The target is the NrdI protein from the Terrabacteria group.

Target sequence: MIVVFDSLTGQCQRFAEKLGVPCIDILDYEPIDEDIFLVTRSWDFGKVTEETKAFLEHEAAKVIGLAVGGNRNWGTNFGAAGDKIHHEYNIELVLKFEGSGFTKDVELVQTWIESYKGRTNK

Starting binder sequence: MSFREFEEFVRELRRANPGRVTVRARDNDDGTVTLTIRVRRRDAPRRVEIYRFTFPRADAPDLG

Predicted structure:
């Protein structure tokens, strides 16, 4: 399993790095035969970034879940890229986080990943 | 420059200079945010270029 992150100011990068799973910048990603957890962001008021969109066109089947960074002050646009990805690709949206994520946010995603591994070992 | 144009500038800069661009955001007390780009271009690796832009915070909803 690897984490792929899409980050503008390093917030999503720092969230991804806290998960304790090997992670790579989406701009440096080369296709690999592993499960992927996606950490991404919205841009331009709730849109999926072009880099995340291009990545998903080829890699969506490997993506087991995602977390999306946002800002709660934007109301219905908070993490809206995550909702769009969930609806289009049926990828589980595990968490919407703010900034580089609180300790509880990181722990929630870590717990989800461990639960996923337990389910797939059957 | 709009925040959308700023994001495109950063993405183009990162594509041309992989692993050589950092962006920091600092919230100001007046409801603005300052973005600082530091880049060491591939074709001029001994030089660090610094760009600063300030936007209303409302224009930069997702810093990510």
């Amino acid at each position: 399993m690897i984490v792929v992150f899409d980050s503008l100011t390093g917030q999503c990068q720092r969230f991804a790095e806290k998960l304790g799973v090997p992670c790579i910048d989406i701009l440096d990603y080369e296709p690999i035969d592993e499960d992927i957890f996606l950490v991404t962001r919205s841009w331009d008021f709730g849109k999926v970034t072009e880099e995340t969109k291009a990545f998903l066109e080829h890699e969506a089947a490997k993506v087991i879940g995602l977390a999306v960074g946002g800002n709660r002050n934007w109301g219905t646009n908070f993490g809206a890229a995550g909702d769009k990805i969930h609806h289009e690709y049926n990828i589980e949206l595990v968490l919407k986080f703010e900034g580089s994520g609180f300790t509880k946010d990181v722990e929630l995603v870590q717990t989800w990943i461990e639960s996923y591994k337990g389910r797939t070992n059957k | 420059m709009s925040f959308r144009e700023f994001e495109e500038f950063v993405r183009e800069l990162r594509r041309a200079n992989p692993g050589r661009v950092t962006v920091r955001a600092r919230d100001n007390d007046d409801g603005t945010v300052t973005l600082t780009i530091r880049v060491r271009r591939r074709d001029a690796p001994r030089r660090v270029e610094i760009y600063r832009f300030t936007f209303p915070r409302a224009d930069a909803p997702d810093l990510g």

All structures and binding outcomes here are computed predictions, not experimental measurements.

## Candidate 1: R4H

The starting binder is the template, meaning the best design so far. Its Arg4, in helix 1, rests against target Trp43 and forms a salt bridge with Asp44, near the like-charged Lys47. What does R4H do?

Result: The candidate is predicted to bind worse. His4 still meets Trp43, but is shorter and mostly neutral, and the lost salt bridge may explain the decline.

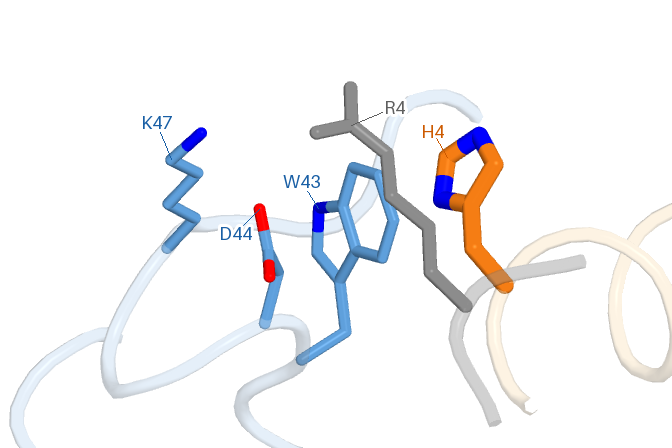
R4H beside target Trp43, Asp44 and Lys47, with the old side chain gray, the new one orange and target residues blue. Each close-up shows one of several predicted models, with close polar atoms joined by dashes; the discussion ignores those that don't recur across predictions.

## Candidate 2: E7K

Binder Glu7, in helix 1, lies against target Leu8 and Trp43 and pairs with Arg41. How does E7K fare?

Result: Predicted binding is far worse, and no reliable placement emerges. A positive charge facing Arg41 probably turns attraction into repulsion.

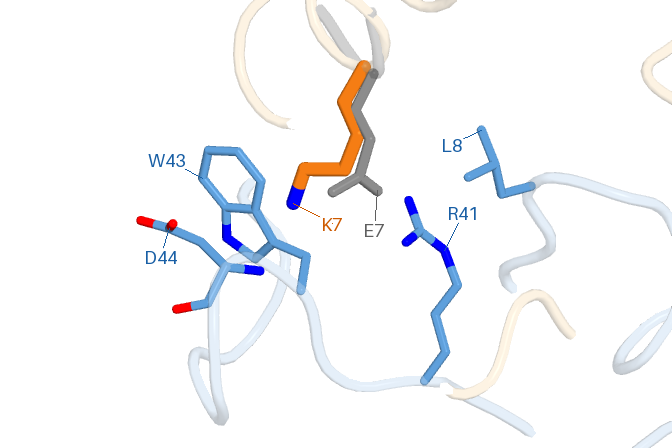
E7K laid onto the template's pose, with target Leu8, Arg41, Trp43 and Asp44.

## Candidate 3: A60S

Binder Ala60, in the C-terminal loop, has no consistent target contact. Does A60S matter?

Result: This candidate is predicted to bind far worse, with an uncertain position on the target. The contacts do not explain why.

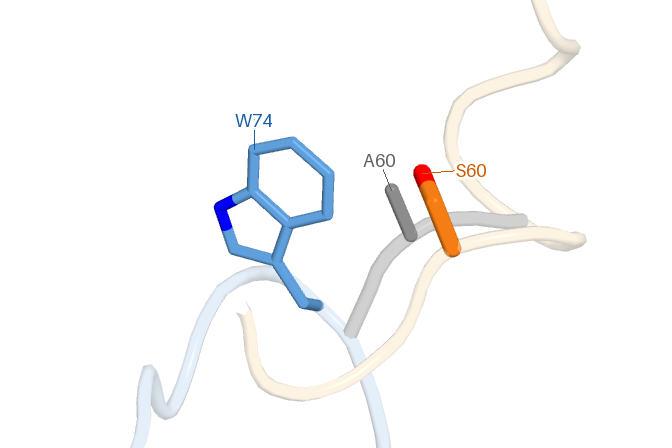
A60S near target Trp74.

## Candidate 4: R15K

Binder Arg15, in helix 1, makes no lasting contact with the target. What follows from R15K?

Result: Predicted binding is about the same, and the template stays. Lys15 also remains unengaged and keeps the positive charge.

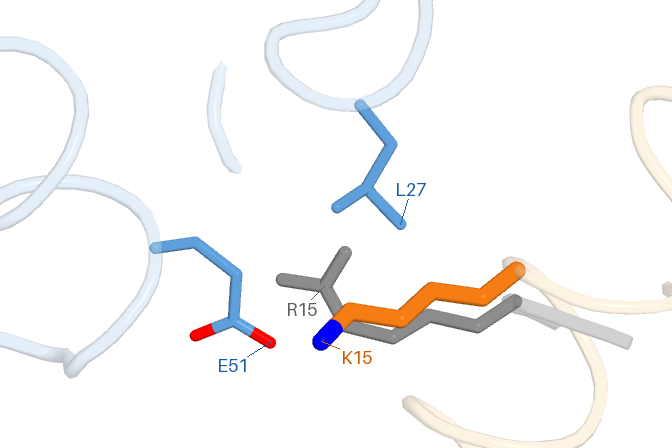
R15K with target Leu27 and Glu51.

## Candidate 5: A58Y

Binder Ala58, in the C-terminal loop, only grazes target Phe45 and Trp74. What happens with A58Y?

Result: The prediction is for worse binding, without a dependable pose. The bulky ring may not fit here, though no contacts are available to confirm that.

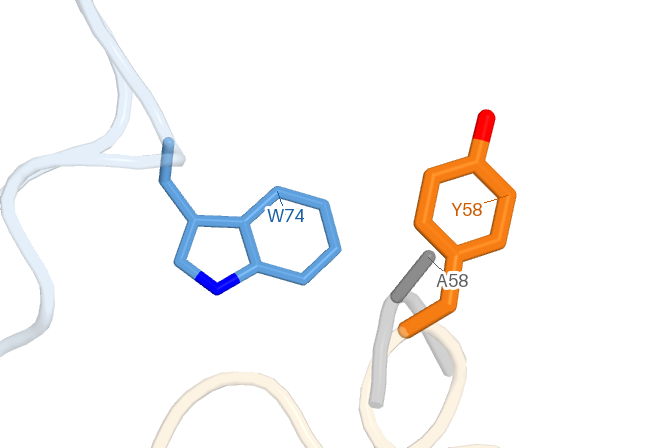
A58Y near target Trp74.

## Candidate 6: R4K and R11V

In helix 1, binder Arg4 meets target Trp43 and Asp44, while Arg11 forms a salt bridge with Glu51. How do R4K and R11V fare together?

Result: The pair is predicted to bind better and becomes the template. Lys4 keeps the Trp43 contact and Val11 rests on target Leu27, although both salt bridges vanish and binder Arg24 nears the like-charged target Arg14. Nonpolar contact with Leu27 may help, but neither edit can be credited alone.

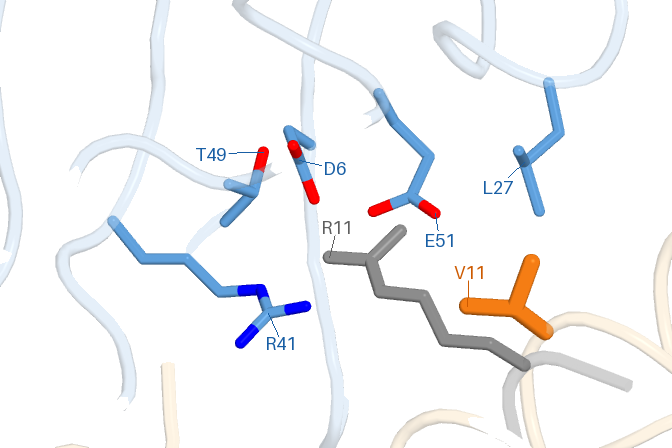
R11V with target Asp6, Leu27, Arg41, Thr49 and Glu51.

## Candidate 7: G64E

Gly64, the binder's last residue, hydrogen-bonds through its backbone to target Ser7, Gln11 and Cys12. What is the effect of G64E?

Result: Predicted binding is better, and the edit joins the template. Glu64 nestles into the target's Ser7 to Cys12 segment, hydrogen-bonding to the Ser7 and Thr9 side chains and the backbone of Leu8, Thr9 and Cys12. These hydroxyls and backbone amides likely suit a carboxylate. Binder Lys4 also gains a salt bridge to target Asp44, near Lys47, and binder Asp62 reaches Trp43.

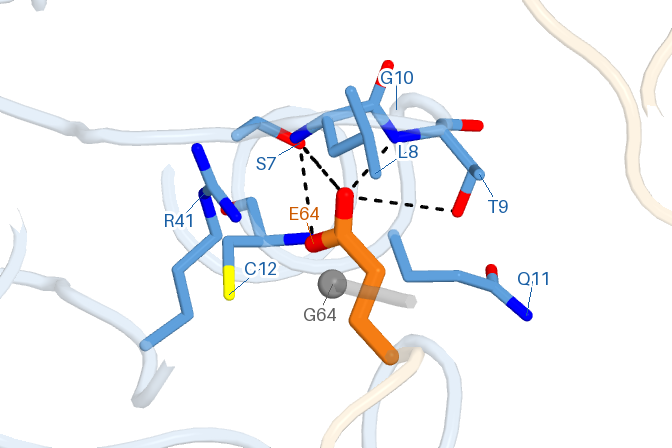
G64E with target Ser7 through Cys12 and Arg41.

## Candidate 8: E7R and P61L

Binder Glu7 pairs with target Arg41, while Pro61, in the C-terminal loop, lies against Phe45 and Trp74 and hydrogen-bonds to the latter through its backbone. What do E7R and P61L do?

Result: Together they are predicted to bind far worse. Arg7 finds target Glu51 but leaves Leu8 and sits near the like-charged Arg41. Leu61 retains only its packing against Trp74, and binder Lys4 loses its salt bridge. Charge repulsion would agree with E7K, though a loop loosened by losing proline could also contribute.

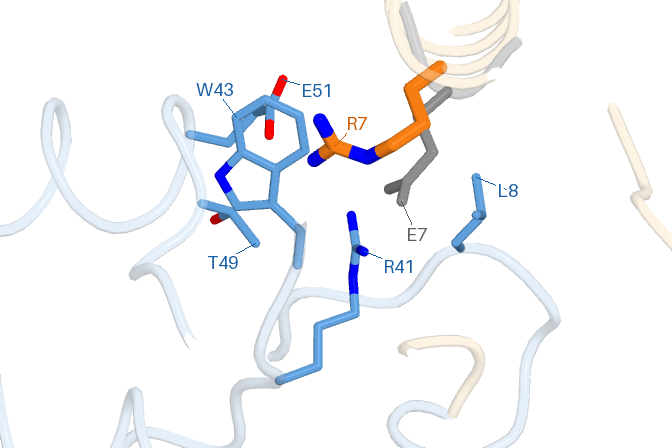
E7R with target Leu8, Arg41, Trp43, Thr49 and Glu51.

## Candidate 9: R42P

Binder Arg42 sits in a loop without any regular target contact. How does R42P compare?

Result: There is essentially no change in predicted binding, so the template is kept. Pro42 is also clear of the target, and the loop apparently tolerates its rigidity.

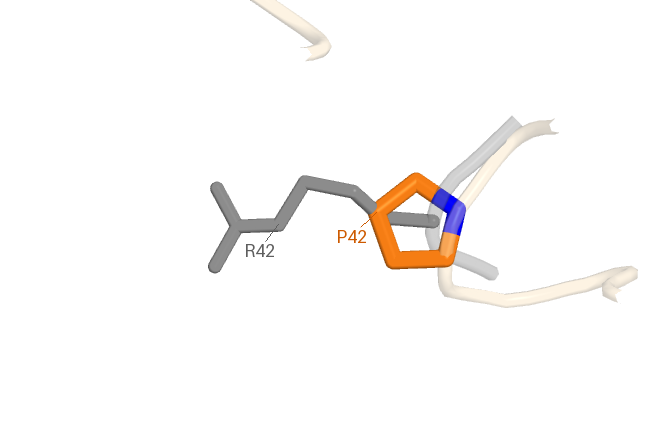
R42P, with no target residue close enough to be drawn.

## Candidate 10: V11A and D62E

In the current template, binder Val11 touches target Glu51. Binder Asp62, in the C-terminal loop, lies against Ser42, Trp43 and Phase-adjacent backbone, hydrogen-bonding to the main chain of Phe45 and Gly46. What comes of V11A with D62E?

Result: Binding is predicted to be far worse. Ala11 only brushes Leu27 and Glu51. Glu62 adds hydrogen bonds to Trp74 and the Asp44 backbone, but binder Pro61 loses target Phe45. Either reduced packing at position 11 or a loop displaced by the longer acid could be responsible.

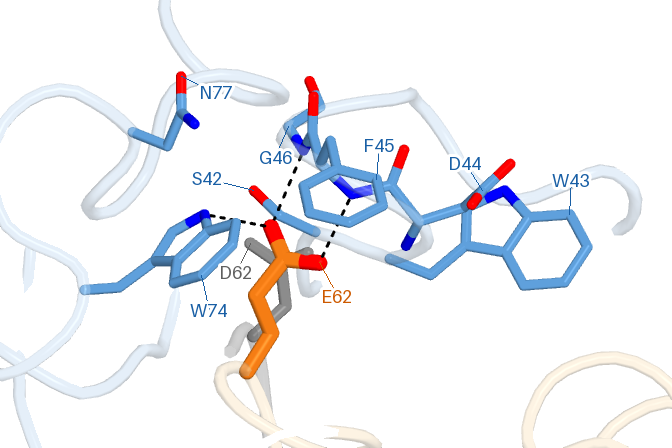
D62E with target Ser42 through Gly46, Trp74 and Asn77.

## Candidate 11: L35H

Binder Leu35, in strand 2, makes only glancing contact with target Thr9. What does L35H bring?

Result: The candidate is predicted to bind far worse. His35 still just skims Thr9. Binder Val11, Leu63 and Glu64 gain contacts, while Asp62 loses target Trp43 and its hydrogen bond to Phe45. A polar ring may disturb the binder's own packing and shift its tail.

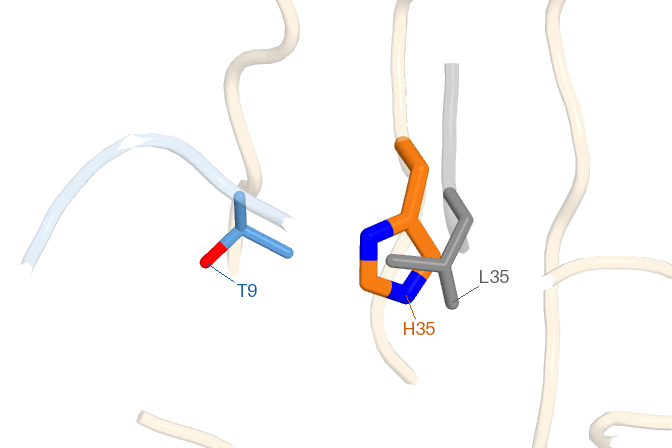
L35H near target Thr9.

## Candidate 12: R14I and R15V

In helix 1, binder Arg14 hydrogen-bonds to the backbone of target Ser7 and Leu8 and leans on Leu27, while Arg15 now grazes Leu27 and Glu51. How do R14I and R15V fare?

Result: Far worse binding is predicted, with no trustworthy pose. Isoleucine cannot supply Arg14's hydrogen bonds, and both β-branched replacements may weaken the helix. Their effects cannot be separated here.

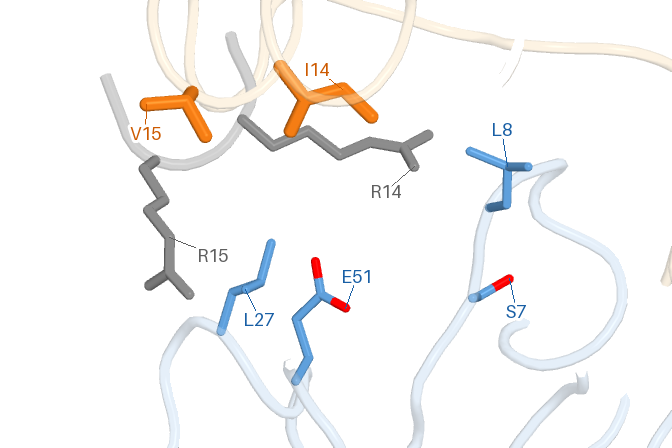
R14I and R15V with target Ser7, Leu8, Leu27 and Glu51.

## Candidate 13: L35M

Binder Leu35, in strand 2, just reaches target Thr9. What happens with L35M?

Result: This edit is predicted to bind better and is carried into the template. Met35 lightly touches Leu8 as well as Thr9, too small a difference to explain the gain by itself. A flexible nonpolar chain may fit this spot better than leucine or polar histidine.

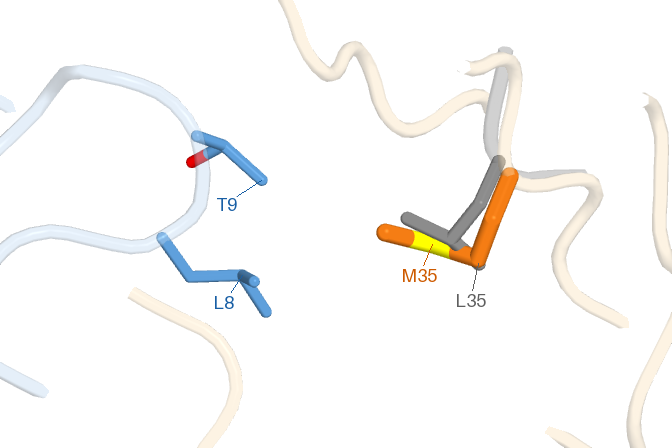
L35M with target Leu8 and Thr9.

## Candidate 14: R14N

Binder Arg14 reaches from helix 1 to target Leu27 and the backbone of Ser7 and Leu8. What is the effect of R14N?

Result: Predicted binding is far worse, and the binder has no well-defined placement. Asparagine can donate hydrogen bonds but is probably too short to reach the same backbone oxygens.

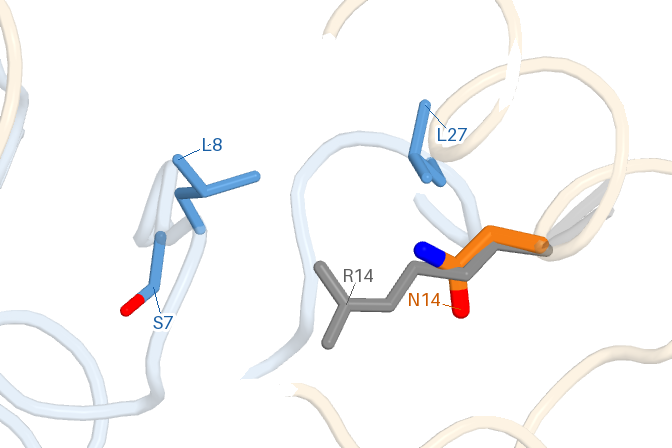
R14N laid onto the template's pose, with target Ser7, Leu8 and Leu27.

## Candidate 15: E7V and E64N

Binder Glu7 touches target Leu8 and Trp43 and pairs with Arg41, while the terminal Glu64 hydrogen-bonds along the Ser7 to Cys12 segment. What do E7V and E64N do?

Result: The combination is predicted to bind far worse. Val7 keeps only Trp43, and binder Phe3 loses Leu8. Asn64 turns toward target Arg41 and Gly69, leaving its backbone to bond with the segment, much as glycine did. Losing either carboxylate could account for the decline.

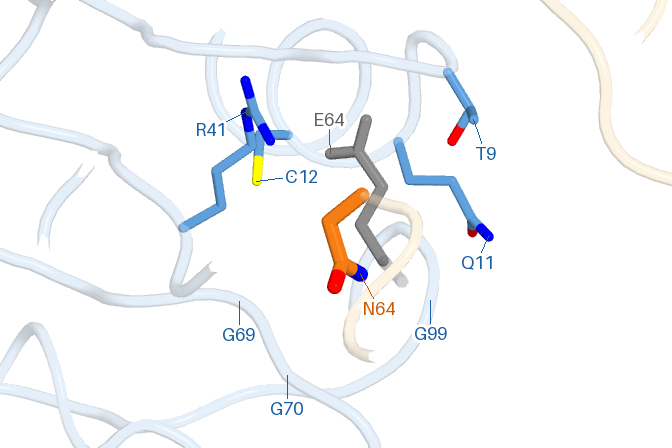
E64N with target Thr9, Gln11, Cys12, Arg41, Gly69, Gly70 and Gly99.

## Candidate 16: V11N

Binder Val11, in helix 1, sits against target Glu51. How does V11N compare?

Result: The candidate is predicted to bind worse. Asn11 hydrogen-bonds to Glu51, but binder Glu8 loses contact with target Trp43. An exposed hydrogen bond must compete with water and may not make up for valine's nonpolar surface.

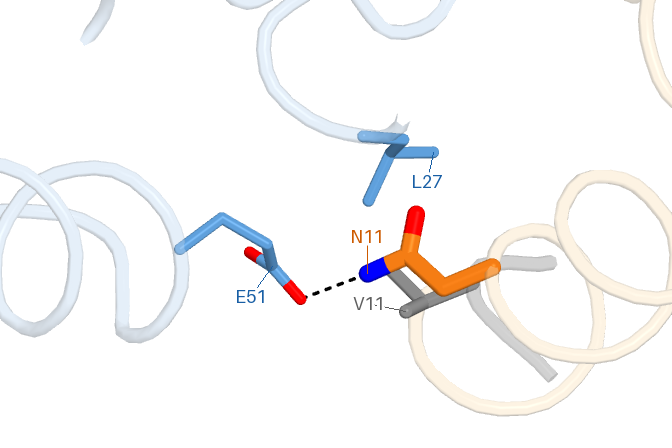
V11N with target Leu27 and Glu51.

## Candidate 17: D62S

Binder Asp62 lies along target Ser42, Trp43 and Phe45, hydrogen-bonding to the backbone of Phe45 and Gly46. What follows from D62S?

Result: The prediction is for far worse binding. Ser62 bonds to the backbone of Asp44 and Gly46 but gives up Phe45, and binder Lys4 loses its salt bridge to Asp44. A small neutral hydroxyl probably holds this target loop less well than aspartate does.

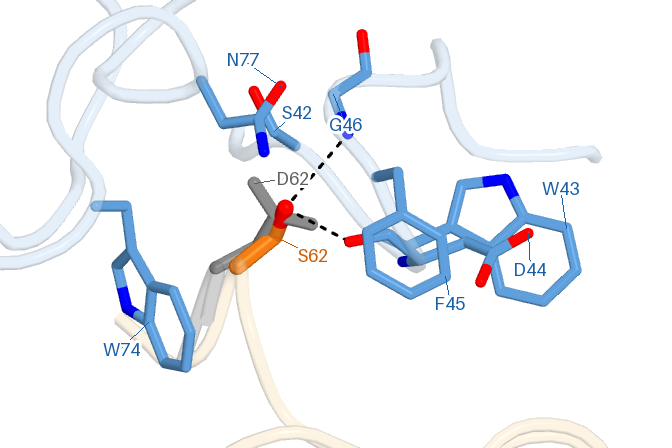
D62S with target Ser42 through Gly46, Trp74 and Asn77.

## What the target wants

The best design is candidate 13, carrying R4K, R11V, L35M and G64E. It is predicted to bind far better than the starting binder, with a confidently modelled interface.

Final binder sequence: MSFKEFEEFVVELRRANPGRVTVRARDNDDGTVTMTIRVRRRDAPRRVEIYRFTFPRADAPDLE

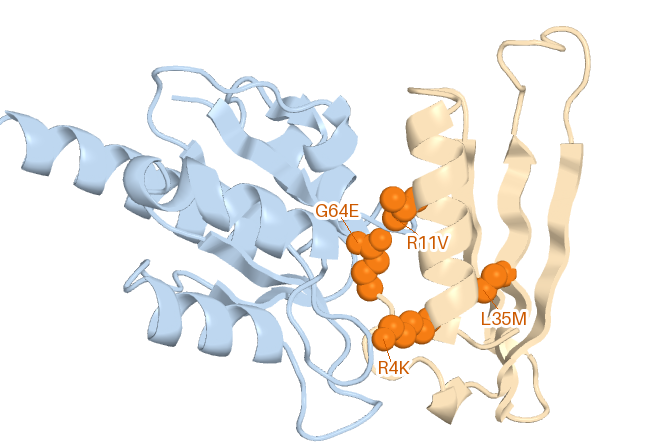
The final complex, with the target pale blue, the binder pale orange and side chains that differ from the start as orange spheres.

The predictions favor acidic side chains in the binder's tail, set against the target's loop backbones. Glu64 suits the Ser7 to Cys12 segment, and Asp62 suits Ser42 to Gly46, with Pro61 lying against target Phe45 and Trp74.

On binder helix 1, they favor Glu7 opposite target Arg41 and a long hydrogen-bond donor, Arg14, reaching the backbone of Ser7 and Leu8. Lys4 beside target Trp43 and Asp44 and nonpolar Val11 near Leu27 and Glu51 are favored as a pair. Binder Phe3 and Val10 cover target Leu8, and Val23 meets Thr9, though these were never varied. Nearby, methionine is the preferred residue of those tried at binder position 35.

The predictions argue against a positive charge at binder position 7, a short side chain at 14, histidine at 4 or 35, asparagine at 11 and serine at 62. Tyrosine at 58 and serine at 60 also fare poorly, so a tail position with little target contact is not necessarily free to change.